# Editing a helical minibinder against an XRE family transcriptional regulator

A glutamine sat at the heart of the site on this target, an XRE family transcriptional regulator, with an arginine beside it and two hydrophobic side chains one helical turn away. The design facing it was a minibinder of 81 residues. All structures and outcomes here came from computational assessment, and none from experiment.

Target sequence: MKILLKEIMYSKNLTVRQVSILTGVSHSTVSDICNGAMPHMDTLEKLAKGLNVRITDLFESPYK

Starting binder: MSRRTRRRIEQLAELVADTGSPELTRMYARVARAARRGDRRRARRLARRLARRGAELGYANLFGAFLVAFDELLEEMEAEQ

Structure prediction before any mutation:
């Protein structure tokens, strides 16, 4: 499974700071995920909600 | 109004200020004032106007997300009453 947060931020032209403010996820947690950390599911929900995307847009998996 | 809600209003001000637009910053000040007064209808109307203007200035993705976040803030404020 691959997390696509960095790719989504690039396509939407959003900074780590903007994502943190929009999602309520800490700046360090957003940065860590962009650098390969695997988030918990509740973190993915916060990211999806704050970025106005589907949770399934945030990851690649053959089991979607 | 709770400390969390007040902090959130201020965080969203930082999001708008990050654009570097004095116009959008002034528009958000009006949004925030309406929210602090509990005028939910006016706050939402002004937030939509801000988001439309932000999109016109090239910040469509940012302000689309802003509007979702602000609607959630208003819902939280209503639930606190």
């Amino acid at each position: 499974m691959k997390i696509l947060l960095k790719e989504i931020m690039y396509s939407k032209n959003l900074t780590v700071r903007q994502v943190s403010i929009l999602t309520g996820v800490s700046h360090s947690t957003v940065s860590d995920i962009c650098n390969g950390a695997m988030p918990h599911m509740d973190t993915l929900e916060k990211l999806a909600k704050g970025l106005n995307v589907r949770i399934t847009d945030l990851f690649e998996s053959p089991y979607k | 109004m709770s400390r969390r809600t007040r902090r959130r209003i201020e965080q969203l001000a930082e999001l708008v200020a990050d654009t570097g637009s004095p116009e959008l910053t002034r528009m958000y000040a009006r949004v925030a004032r309406a929210a602090r007064r509990g005028d939910r209808r006016r706050a939402r109307r002004l937030a939509r106007r801000l988001a439309r203007r932000g999109a016109e200035l090239g910040y469509a993705n940012l302000f689309g997300a802003f509007l979702v976040a602000f609607d959630e803030l208003l819902e939280e404020m209503e639930a606190e009453q």

In binder helix 1, L15 lay against target Q18, I21 and L22, while R8 hydrogen-bonded to the backbone of target I21. Binder E14 and D18 formed salt bridges with target R17, and D18 also hydrogen-bonded to target Q18. In binder helix 4, N61 met target K12, L62 covered target L14 and Q18, A65 rested on target L22, and E72 paired with target K49.

Each round edited the parent sequence, meaning the best design so far. Residues below belong to the binder unless marked as the target's.

## Round 1: E14M

The predicted effect of E14M on binding was neutral. In helix 1, the glutamate's salt bridge with target R17 gave way to a glancing methionine contact, which suggested that this charge pair contributed little. The edit was not kept.

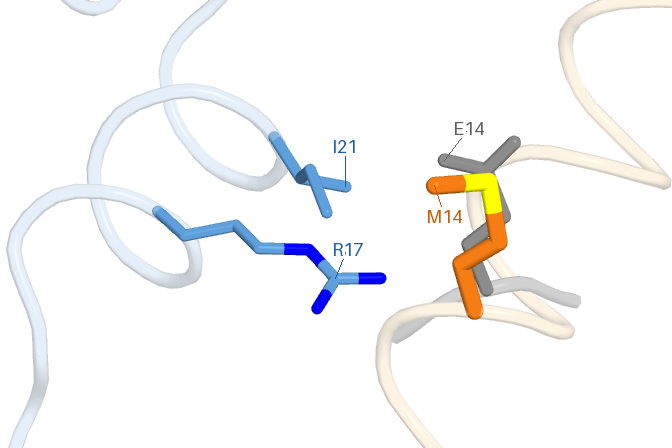
Binder E14M beside target R17 and I21, with the old side chain in gray, the new one in orange and target residues in blue. Here and below, any dashes link polar atoms that lie close in one sampled model; a bond that most other predictions lack is treated as absent in the text.

## Round 2: Q11E

Q11E left the binder's modelled hold on the target about as it was. Glutamine and glutamate, similar in size, both only grazed target I21 from helix 1, and the added charge found no partner. The parent sequence stayed unchanged.

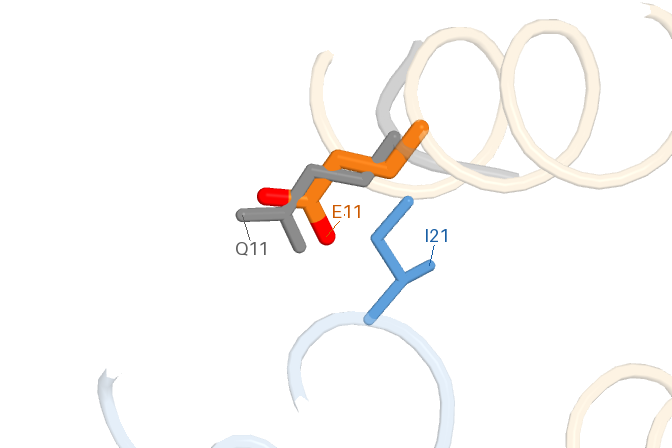
Binder Q11E beside target I21.

## Round 3: L62K

Under L62K, interaction with the target was predicted to be strongly disfavoured. The leucine in helix 4 had packed against target L14 and Q18, whereas the variant could not be placed reliably. Lysine probably brought a charge, costly to strip of water, into a spot suited to hydrocarbon.

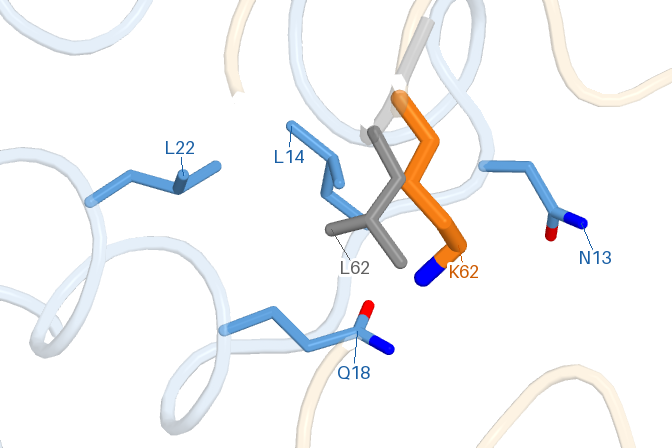
Binder L62K with target N13, L14, Q18 and L22.

## Round 4: F66Y

The computed effect of F66Y on binding was negative. This helix 4 phenylalanine had only brushed target L22, yet the tyrosine variant had no dependable bound arrangement. So light a contact did not explain the cost of an added hydroxyl.

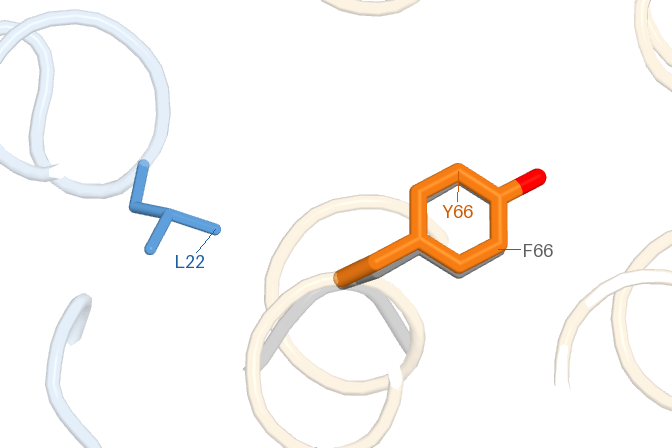
Binder F66Y beside target L22.

## Round 5: Y59H+N61E

Y59H+N61E made the predicted hold far tighter, and the variant became the parent sequence. In helix 4, E61 preserved the asparagine's packing against target K12 and added a salt bridge to it. In the adjoining loop, H59 lightly touched target N13, where Y59 had made no steady contact, and G58 gained a backbone hydrogen bond to that same target residue.

Meanwhile, E14 lost its bridge to target R17, and target Q18 lost its packing with L15 and its hydrogen bond with D18. The new charge pair and loop contact plausibly outweighed these losses, although neither edit was tested alone.

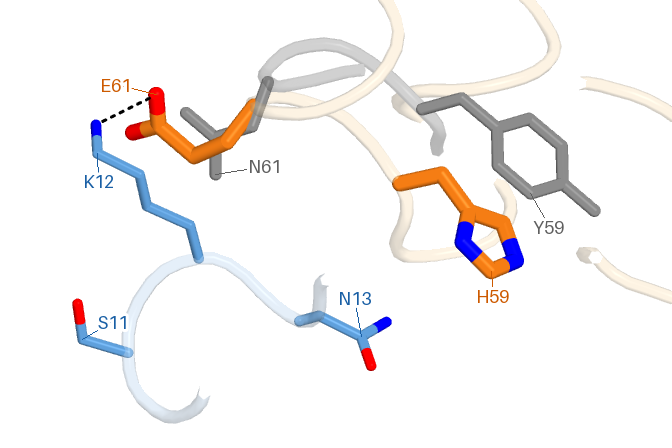
Binder Y59H+N61E with target S11, K12 and N13.

## Round 6: L62W+A65F

With L62W+A65F, modelled binding was strongly disfavoured. L62 had fitted against target L14 and Q18, and A65 against target L22, but no reliable complex emerged with two aromatic rings in their place. Crowding along helix 4 was a possible cause, though the pair did not reveal which edit was responsible.

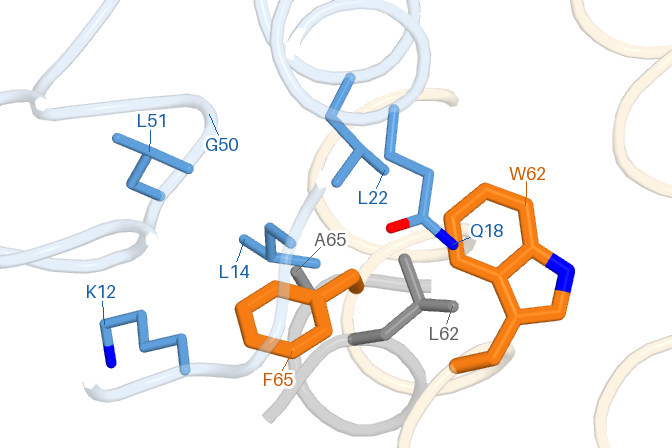
Binder L62W+A65F with target K12, L14, Q18, L22, G50 and L51.

## Round 7: R8H+Q11M

The predicted effect of R8H+Q11M, both in helix 1, was strongly negative. The shorter histidine lost the arginine's hydrogen bond to the backbone of target I21, while M11 packed against that isoleucine, which Q11 had only grazed. The contacts lost in round 5 also returned. These gains did not rescue the design, suggesting that the R8 bond mattered more.

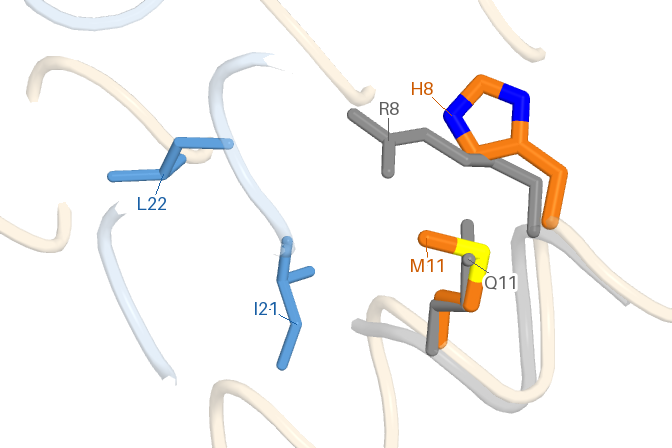
Binder R8H+Q11M with target I21 and L22.

## Round 8: R8L+L62E

R8L+L62E left the computed hold far looser, and the binder's position was uncertain. A leucine side chain could not replace the R8 hydrogen bond to target I21, and glutamate put a charge where L62 had met target L14 and Q18. Either change could have accounted for the decline.

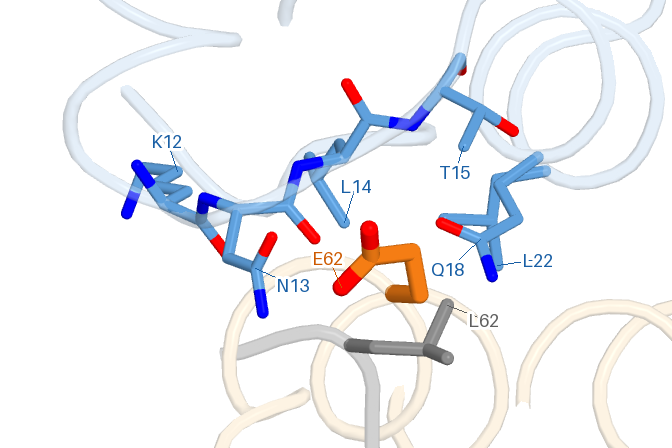
Binder L62E, laid onto the earlier design's pose, near target L14, Q18 and L22.

## Round 9: R6Y+T19S

Under R6Y+T19S, interaction was predicted to be strongly disfavoured. In helix 1, neither residue at position 6 engaged the target steadily, and serine lost the threonine's faint contact with target Q18. L15 regained packing on that glutamine, while D18 exchanged packing on it for a hydrogen bond. The hydrogen bonds from D18 to target T15 and from G58 to target N13 disappeared. The binder may have shifted, but the edited residues' own contacts did not show why.

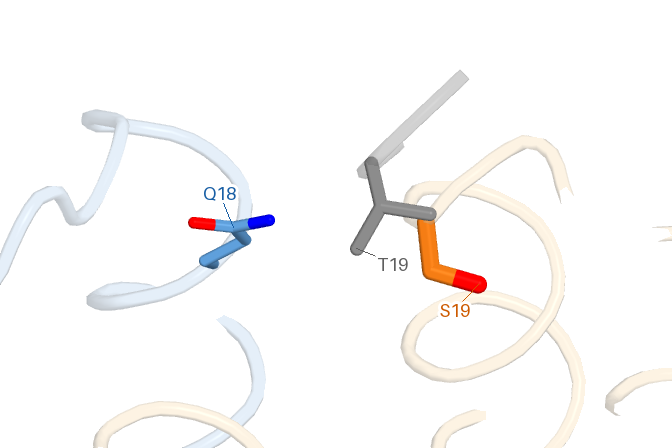
Binder T19S beside target Q18.

## Round 10: T19R

The modelled effect of T19R on binding was strongly negative. Threonine had only just reached target Q18, and the arginine variant gave no trustworthy pose. There may have been too little room at this point on helix 1 for a long, charged side chain.

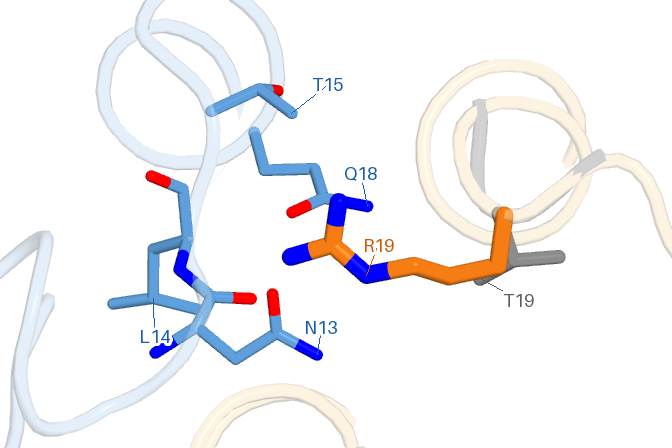
Binder T19R, laid onto the earlier design's pose, with target N13, L14, T15 and Q18.

## Round 11: R8W+L62Y

R8W+L62Y greatly loosened the predicted hold and left no well-defined complex. Bulky rings replaced both the arginine that had reached the backbone of target I21 and the leucine that had covered target L14 and Q18. Poor fit at either position was a reasonable inference.

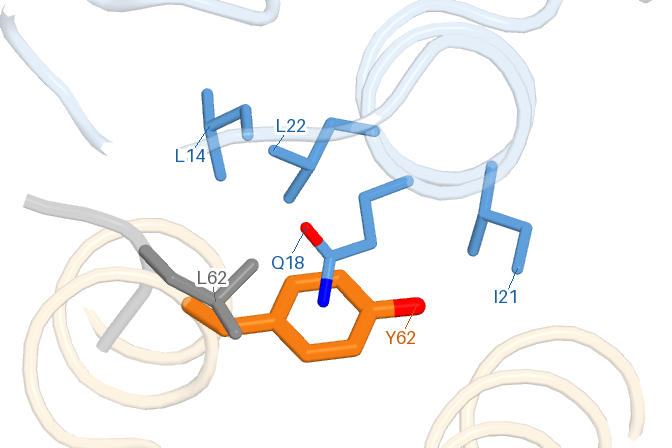
Binder L62Y with target L14, Q18, I21 and L22.

## Round 12: D18Y

With D18Y, the computed interaction was strongly disfavoured. In the parent sequence, this helix 1 aspartate hydrogen-bonded to target T15, packed against target R17 and Q18, and formed a salt bridge with the arginine. The variant could not be positioned with confidence, probably because a large neutral ring could not do the work of a compact carboxylate.

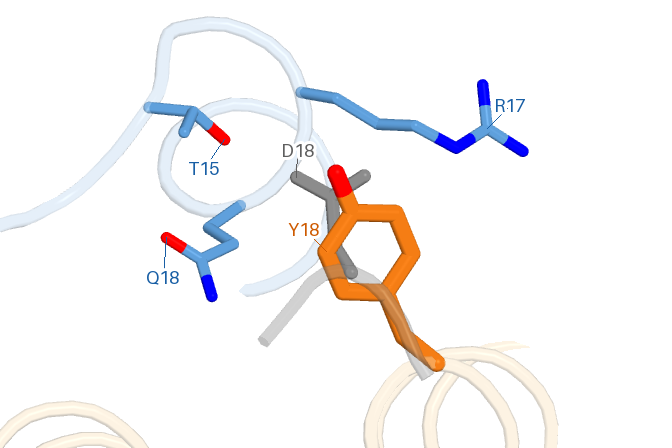
Binder D18Y with target T15, R17 and Q18.

## Round 13: D18E+E23R

The predicted effect of D18E+E23R was negative. E18 lay against target T15, R17 and Q18 but lacked the aspartate's hydrogen bond and salt bridge, although E14 regained its bridge to target R17 and L15 its packing on target Q18. Position 23, in helix 2, made no steady target contact before or after. Glutamate's extra methylene probably misplaced the charge, though an indirect effect of E23R remained possible.

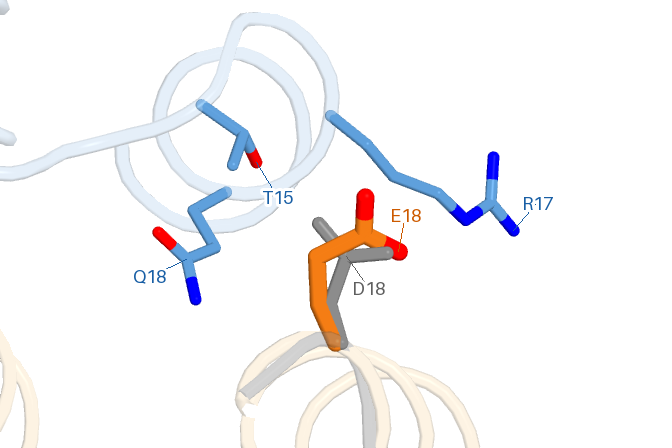
Binder D18E with target T15, R17 and Q18.

## Round 14: A65Y

A65Y made the modelled hold far tighter, and it joined Y59H+N61E in the parent sequence. Alanine had reached only target L22 from helix 4. Tyrosine packed against target K12, L22 and L51, and formed hydrogen bonds with target K12 and the backbone of target L51. Elsewhere, L15 gained packing on target Q18 and D18 on target T15, while E72 lost its salt bridge with target K49.

This single edit isolated the improvement. The ring apparently filled space that alanine had left open, while carrying its hydroxyl out to polar partners.

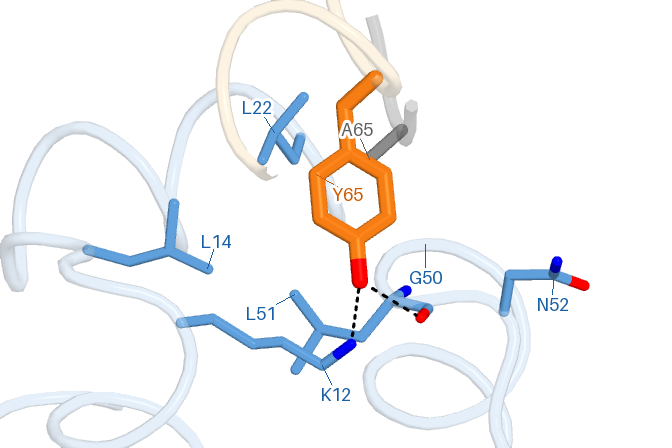
Binder A65Y with target K12, L14, L22, G50, L51 and N52.

## Round 15: Q11I+Y65V

Under Q11I+Y65V, interaction was expected to be strongly disfavoured, and no convincing complex was found. Valine lacked the reach and hydroxyl with which Y65 had engaged target K12 and L51, whereas Q11 had merely skimmed target I21. Losing the tyrosine was the likelier cause, but both new residues were also beta-branched, a shape that can be awkward in helices.

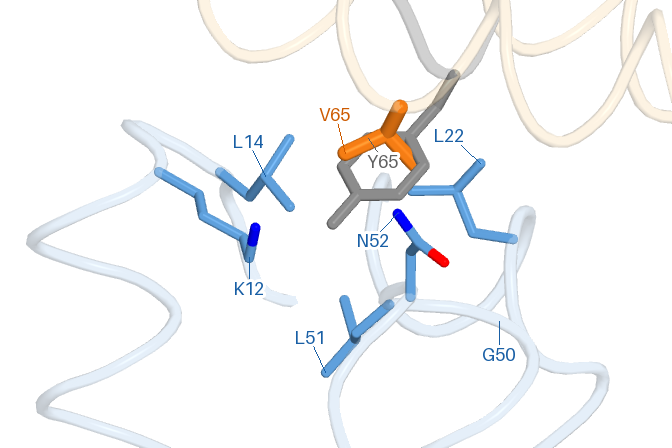
Binder Y65V with target K12, L14, L22, G50, L51 and N52.

## Round 16: R8M

The computed effect of R8M was strongly negative, and the bound arrangement became uncertain. Methionine, though long and flexible, offered neither a positive charge nor a side-chain donor for the backbone of target I21. Made alone, this edit supported the importance of R8 more directly than the earlier pairs had.

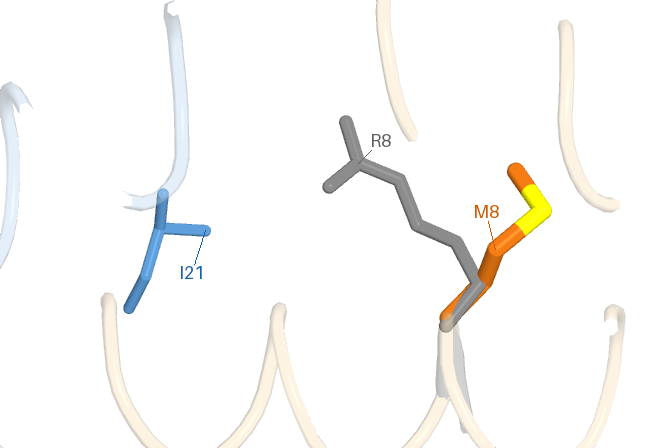
Binder R8M, laid onto the earlier design's pose, beside target I21.

## Round 17: D18Y+E61Q

D18Y+E61Q left the predicted hold far looser, with no reliable placement of the binder. The edits removed the charges that had paired with target R17 and K12, respectively. Since D18Y alone had been damaging in round 12, the cost of E61Q could not be judged.

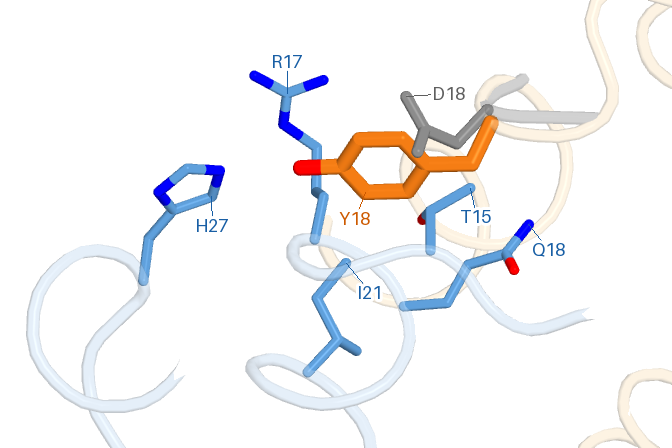
Binder D18Y, laid onto the earlier design's pose, near target T15, R17 and Q18.

## Round 18: H59N

With H59N, modelled binding was strongly disfavoured, and the pose was poorly defined. The histidine's slight contact with target N13 did not explain so large a change. It may have helped shape the loop for the neighbouring G58 hydrogen bond.

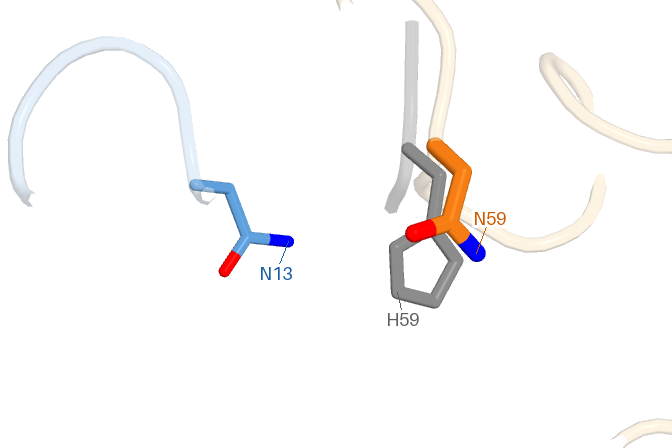
Binder H59N beside target N13.

## What the predictions favoured

The best design came from round 14 and carried Y59H+N61E+A65Y. It was predicted to bind far better than the starting design, and its interface was modelled with confidence.

Final binder: MSRRTRRRIEQLAELVADTGSPELTRMYARVARAARRGDRRRARRLARRLARRGAELGHAELFGYFLVAFDELLEEMEAEQ

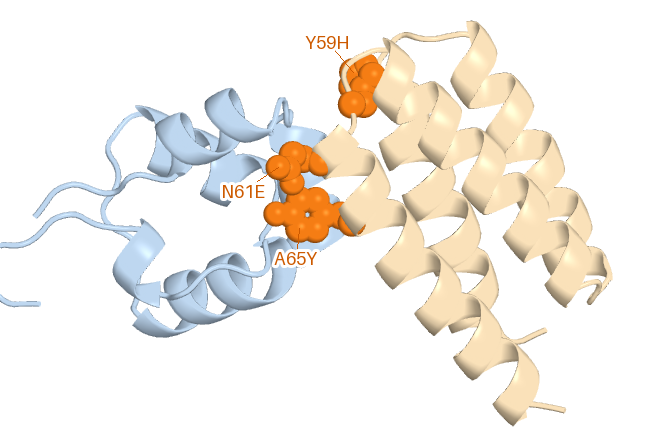
The final complex, with the target in pale blue, the binder in pale orange and side chains that differ from the start as orange spheres.

The predictions favoured a hydrophobic centre bordered by well-placed polar groups. L15, which was never edited, and L62 together covered target L14, Q18, I21 and L22. Around them, the preferred side chains were an arginine at position 8 to reach the backbone of target I21, a short acid at 18 for target T15 and R17, and a tyrosine at 65 to span target K12, L22 and L51. Glutamate at 61 and histidine at 59 were favoured as a pair, with E61 bridging to target K12 and the G58 backbone bonding to target N13.

The predictions argued against charged or aromatic residues at position 62, although the aromatics were tried only alongside other edits. They also disfavoured every variant that replaced R8, D18, T19, H59, Y65 or F66, so a light contact did not mark a position as free to change. The salt bridges from E14 and E72, by contrast, appeared dispensable.